Tuning a minibinder against an IPExxxVDY family protein

Our target was an IPExxxVDY family protein from Bacteroidota: MGKPHKYSLTDIPSTCTLAFGILSDEQDYRLCWLLNKSFGLSLIRQPDLPVATAQAPQAQAFSCFESKGSADKPLCRLVSNRSREGLWLTEHRQLDYIMLIHPTDEPCAFTENLKKTLTMRIPEIRGLFGLDGKAFANLL

Our starting design was a helical minibinder of 64 residues: MIEAIYQYIQLFPLEKQERARKLVQKLKEKGISSLESAKYFLRSAGEDFAEDIIDFLEDLLKEQ

Structure prediction before any mutation:
């Protein structure tokens, strides 16, 4: 069980990223539509995310979608963990997508509701897996 | 109906978006407003994304 947050809202760095993996057999654009519909996001396809690995001589490209932040919703990104040539996060081979949320404040009611209800409201998502957000800080 | 399709197309692979937009513009120009007429038009276009748009429309209209 993780510790509750003990700092004031002003003590949380603005670059702190929440990250979690998604298990789903849906195509990326279909999953994004379901997320937009169910949670009022505005995910829009972006240029593929280039990722260089030690195994590949050139960066691999992973599909990427972004929903801009607003007063009551944080900036969110959805990135495929799979490309034509391989995996983005090889230590998490079972994950299909990575969702990144840049929280502006703790607590964010949108983020808490999303984490709590995601698989219930989108049955096409079979599971969620928490990830260390610090590993993704430079991608936002 | 038409505006919702344009929103869905923004999620498509980038190389398909322009073709999809043009197809939907033709749908709009013909004044097609019923689901059945839209399905007939989209299926006749021969595009690989046509059934995906049809599935989207069916889901959208079920939620009324």
């Amino acid at each position: 069980m993780g510790k509750p947050h003990k700092y004031s809202l002003t003590d949380i760095p603005s670059t702190c990223t929440l990250a979690f993996g998604i298990l789903s057999d849906e195509q990326d654009y279909r999953l994004c539509w379901l997320l937009n519909k169910s949670f009022g996001l505005s995910l829009i396809r972006q240029p593929d995310l280039p990722v260089a690995t030690a195994q590949a001589p050139q960066a691999q490209a992973f599909s990427c979608f972004e929903s801009k932040g607003s007063a009551d919703k944080p900036l969110c990104r959805l990135v495929s963990n799979r490309s034509r040539e391989g995996l983005w996060l090889t230590e998490h081979r079972q994950l299909d997508y990575i969702m990144l949320i840049h929280p502006t404040d703790e607590p964010c009611a949108f983020t808490e509701n999303l984490k709590k209800t995601l698989t219930m409201r989108i049955p096409e998502i079979r599971g969620l897996f928490g990830l260390d957000g610090k590993a993704f800080a430079n991608l936002l | 109906m038409i505006e919702a399709i344009y929103q869905y197309i923004q999620l498509f692979p980038l190389e398909k978006q322009e073709r999809a937009r043009k197809l939907v513009q033709k749908l709009k120009e013909k004044g097609i407003s019923s689901l059945e007429s839209a399905k007939y038009f989209l299926r006749s276009a021969g595009e690989d994304f046509a059934e995906d748009i049809i599935d989207f429309l069916e889901d959208l209209l079920k939620e009324q």

At the site, the target offered a helical stretch carrying aromatic Y29 and W33, small C32, and positively charged R30 and K37. Nearby lay F65, on a strand, and R45, in a loop. The structures and binding outcomes here all came from computation, and none was measured.

From the binder's first helix, Y8 lay against target Y29 and W33, and L11 reached across to F65. Binder F12, P13 and L14 gathered around target R45. Along the fourth helix, binder D52, F56, D59 and E63 met target Y29, W33, R30 and K37, respectively. I'll call the best design at any moment the template; each trial was built on it and compared with it.

When L11M was modeled in the first trial, the complex with the target was destabilized. The leucine had nestled among target Y29, C32, W33 and F65, with its backbone hydrogen-bonded to R45. With methionine, the binder could not be placed reliably. Perhaps a longer, more flexible side chain fitted this hollow poorly.

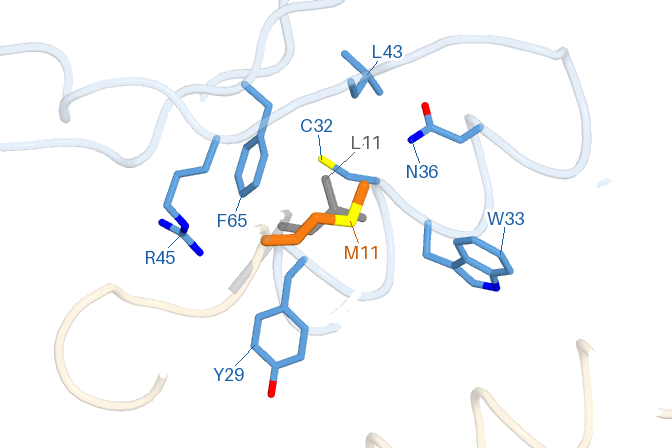
L11M near target Y29, C32, W33 and F65, with the old side chain in gray, the new one in orange and the target's residues in blue. Dashes in these pictures mark polar contacts in a single prediction; the text counts only contacts that most of the models share.

Binding-wise, the F56Y variant was predicted to be impaired. The phenylalanine, on the fourth helix, had rested against target W33, and the tyrosine version had no dependable binding arrangement. Tyrosine adds only a hydroxyl, so the likely trouble was extra length or a polar group without a partner.

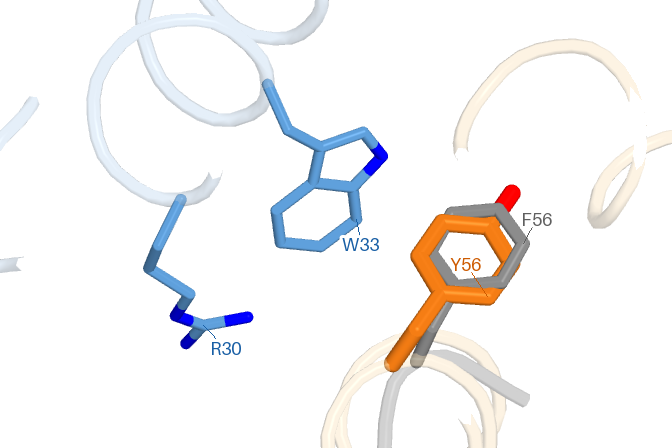
F56Y beside target R30 and W33.

Predicted binding after E63M remained comparable. The glutamate's salt bridge to target K37 gave way to methionine packing against W33 and K37. One kind of contact may have made up for the other, or neither mattered much. The template kept E63.

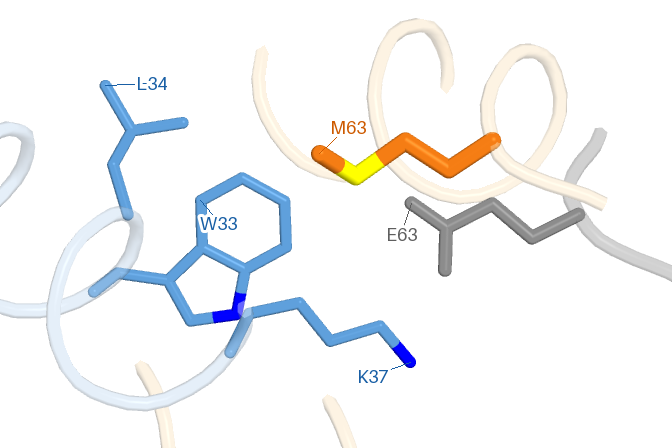
E63M with target W33, L34 and K37.

Relative to the template, E63Q made the modeled interaction neither stronger nor weaker. Glutamine gave up the charge and found no lasting contact with the target, which suggested that the bridge to K37 had been worth little, as is common for exposed salt bridges. This replacement was not kept either.

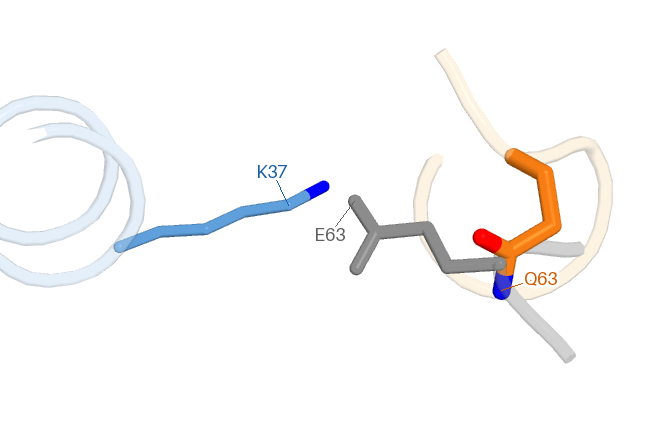
E63Q and target K37.

The model said P13L greatly weakened the interface. The proline sat in the loop after the binder's first helix, touching target Y29 and R45, and with leucine no convincing complex emerged. Proline restricts the backbone, so it may have held this loop in a shape that suited the target.

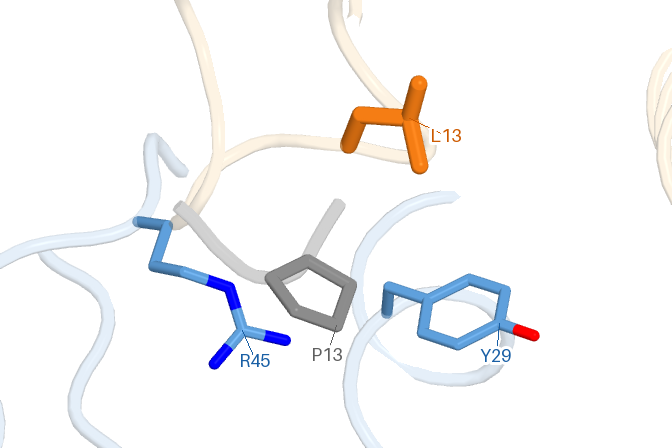
P13L near target Y29 and R45, with the variant laid onto the earlier design's pose.

When L11I+L14Q was modeled, the complex was severely destabilized, and the binder's position became uncertain. Isoleucine branches close to the backbone, which could have spoiled the fit among the target's aromatic rings, while glutamine replaced a second-helix leucine that had leaned on target R45. We cannot divide the blame between them.

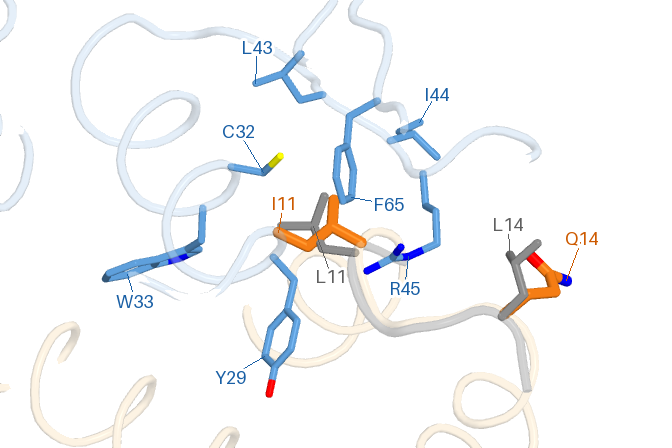
L11I+L14Q among target Y29, W33, R45 and F65.

Binding-wise, the S33T+F56V variant was predicted to be improved. Binder position 33, in a loop, made no steady contact as either serine or threonine. Valine at 56 still packed against target W33. Elsewhere, binder L11 now reached target L43 and I44, and binder Q10 reached I44, while P13 lost touch with target Y29. A smaller side chain at 56 may have let the binder settle differently, but neither replacement was tested alone. Both went into the new template.

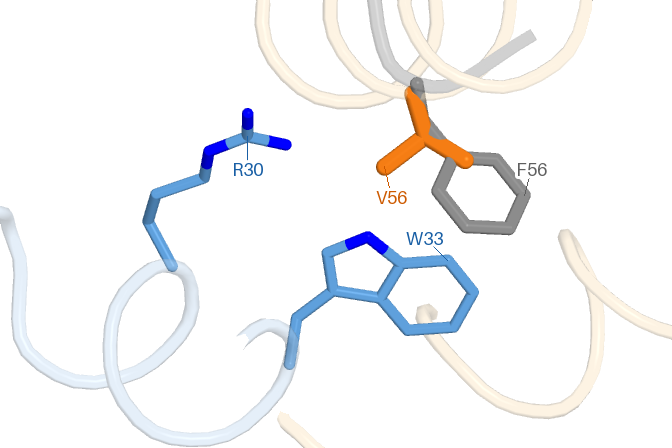
F56V beside target R30 and W33.

Relative to this template, L11M made the computed interaction much weaker. Leucine had by now been touching target L43 and I44 as well as Y29, C32, W33 and F65. Methionine again left the binder without a reliable placement, so the new background did not rescue it.

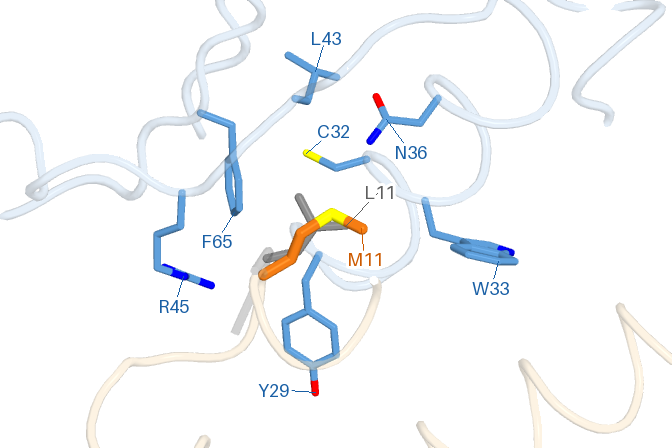
L11M with target Y29, W33, L43 and F65.

The model said L11W sharply weakened the interface. Here too, the leucine's contacts gave way to an arrangement too uncertain to read. Tryptophan's double ring was probably too large for the space between the target's helix and loop.

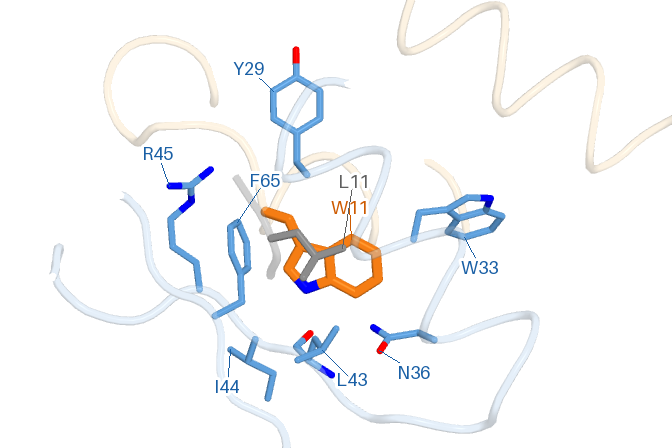
L11W among target Y29, W33, L43, I44 and F65.

When L11N was modeled, the complex was greatly stabilized. Asparagine gave up packing against target C32, W33 and L43, but retained Y29, I44 and F65, and its own backbone still bonded to R45. What it added was hydrogen bonding to the target's backbone at L43 and R45. So a hollow that had looked simply greasy also had a polar edge, and a short amide apparently satisfied it as none of the hydrophobic side chains had.

The surroundings adjusted too. Binder A4 met target W33, D59 hydrogen-bonded to that same tryptophan, and P13 shifted from target R45 to Y29. Binder Q10 lost its contact with target I44 and its backbone bond to R45. N11 joined the template.

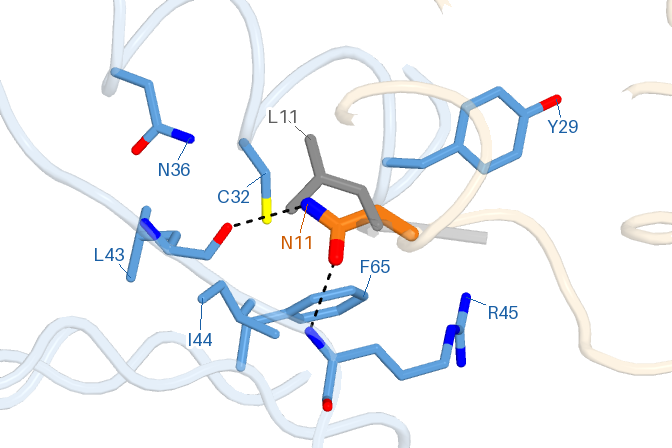
L11N with target Y29, L43, I44, R45 and F65.

Binding-wise, the Y8F variant was improved in the prediction. Without its hydroxyl, this first-helix ring still lay against target Y29 and W33. The differences were nearby: target R30 left binder D59 to form salt bridges with D52 and D55, also packing against D52, while binder A4 and D59 stopped packing against target W33. Removing the hydroxyl may have favored this new position of the arginine. F8 was carried forward.

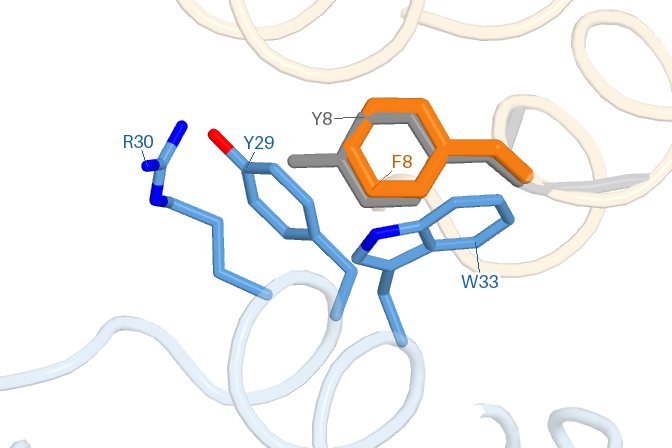
Y8F beside target Y29, R30 and W33.

Predicted binding after N11W+D52W deteriorated badly, and no trustworthy complex remained. The pair removed both the amide that bonded to the target's loop and the fourth-helix carboxylate that engaged target Y29 and R30. Lost polar contacts and crowding were both plausible causes. Tryptophan at 11 had already fared poorly alone, so this told us little about position 52.

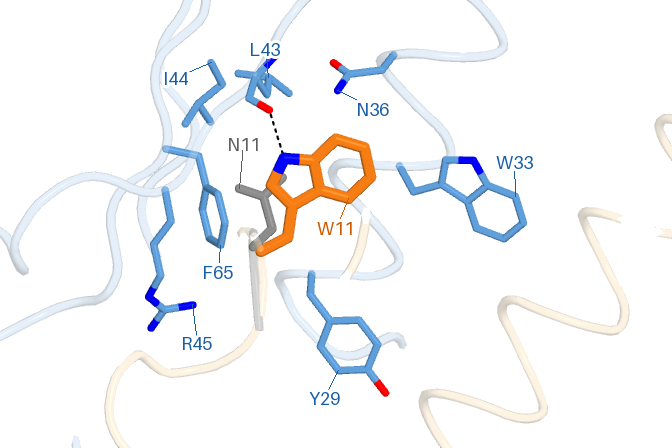
N11W among target Y29, L43, I44, R45 and F65.

Relative to the template, F12A made the modeled interaction weaker. Alanine preserved this loop position's backbone hydrogen bond to target R45, but lost the ring's packing against Y29. Binder D52 also stopped packing against target R30. The backbone bond, it seemed, was only part of what F12 contributed.

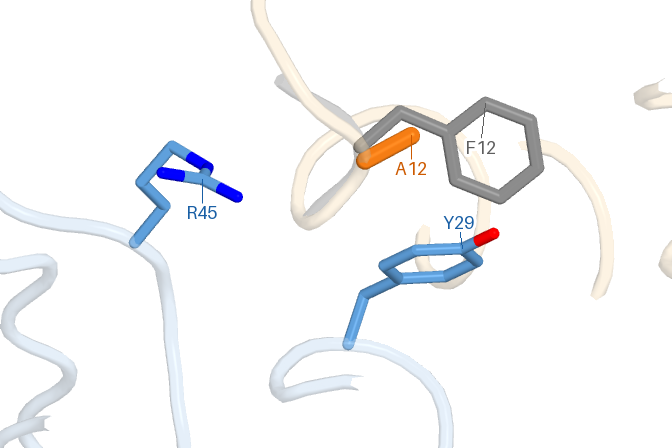
F12A near target Y29 and R45.

The model said F8L greatly weakened the interface. Leucine still touched target Y29 but no longer reached W33, and target R30 abandoned binder D52 and D55 for D59. Both tyrosine and phenylalanine had spanned Y29 and W33, so I would infer that this position needed the reach and flat face of a ring.

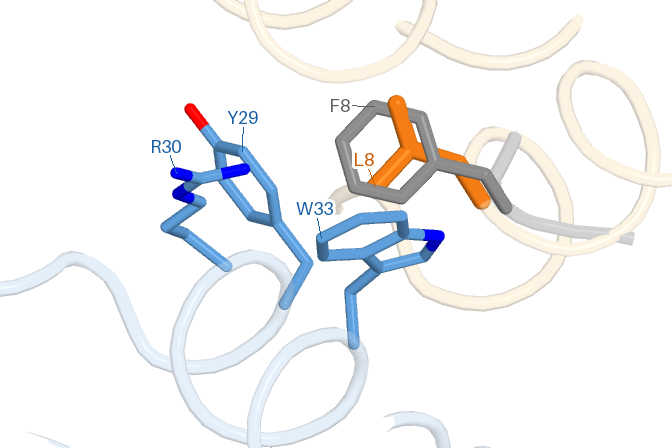
F8L with target Y29, R30 and W33.

When D55E+E63V was modeled, the complex was destabilized. Both replacements lay on the fourth helix. The longer acid at 55 kept its salt bridge to target R30, but binder D52 lost its own. Position 63 went from grazing target K37 to having no persistent contact. Given the earlier tolerance at 63, disturbed pairing with R30 was the likelier cause, though the trial did not isolate it.

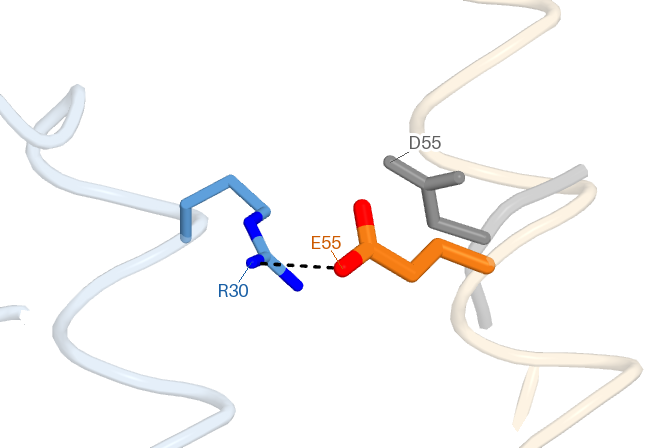
D55E and target R30.

Predicted binding after P13H deteriorated steeply. Where proline had packed against target Y29, histidine only brushed Y29 and R45, and target R30 again traded binder D52 and D55 for D59. Together with the leucine result, this suggested that proline's compact, rigid ring helped position the wider interface.

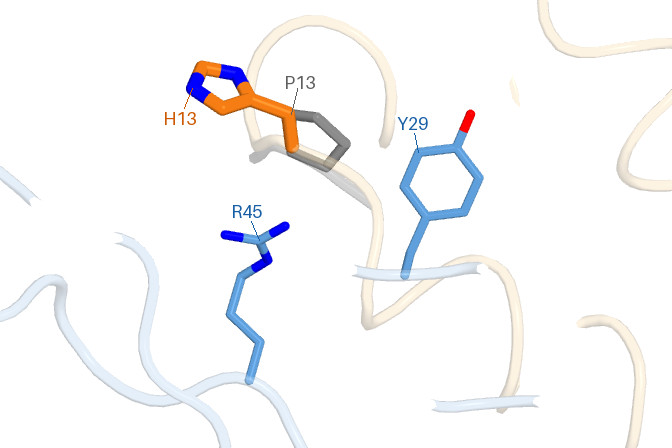
P13H near target Y29 and R45.

The best design, then, carried Y8F+L11N+S33T+F56V. It was predicted to bind far better than the starting design, and its interface was modeled with confidence. Here is its sequence: MIEAIYQFIQNFPLEKQERARKLVQKLKEKGITSLESAKYFLRSAGEDFAEDIIDVLEDLLKEQ

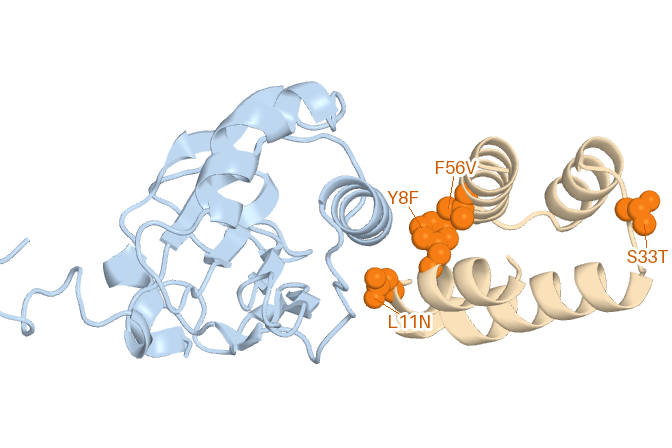
The whole final complex, with the target in pale blue, the binder in pale orange and the side chains that differ from the start as orange spheres.

So what did this target want from a binder? The predictions favored a short polar amide at binder position 11, with asparagine bonding to the target's backbone at L43 and R45. They favored phenylalanine at 8 to span target Y29 and W33, and phenylalanine at 12 and proline at 13 to close around Y29. On the fourth helix, the preferred design had aspartates at 52 and 55 paired with target R30, with D52 also hydrogen-bonded to Y29. Hydrophobic V56 and L60 lay against target W33, and D59 linked W33 and K37, although 59 and 60 were never varied and valine was tested only alongside S33T. Position 63 tolerated methionine or glutamine.

The predictions argued against methionine or tryptophan at 11, leucine at 8, alanine at 12, leucine or histidine at 13, and tyrosine at 56. Above all, they favored checking a hydrophobic hollow for available backbone groups before filling it with something bigger.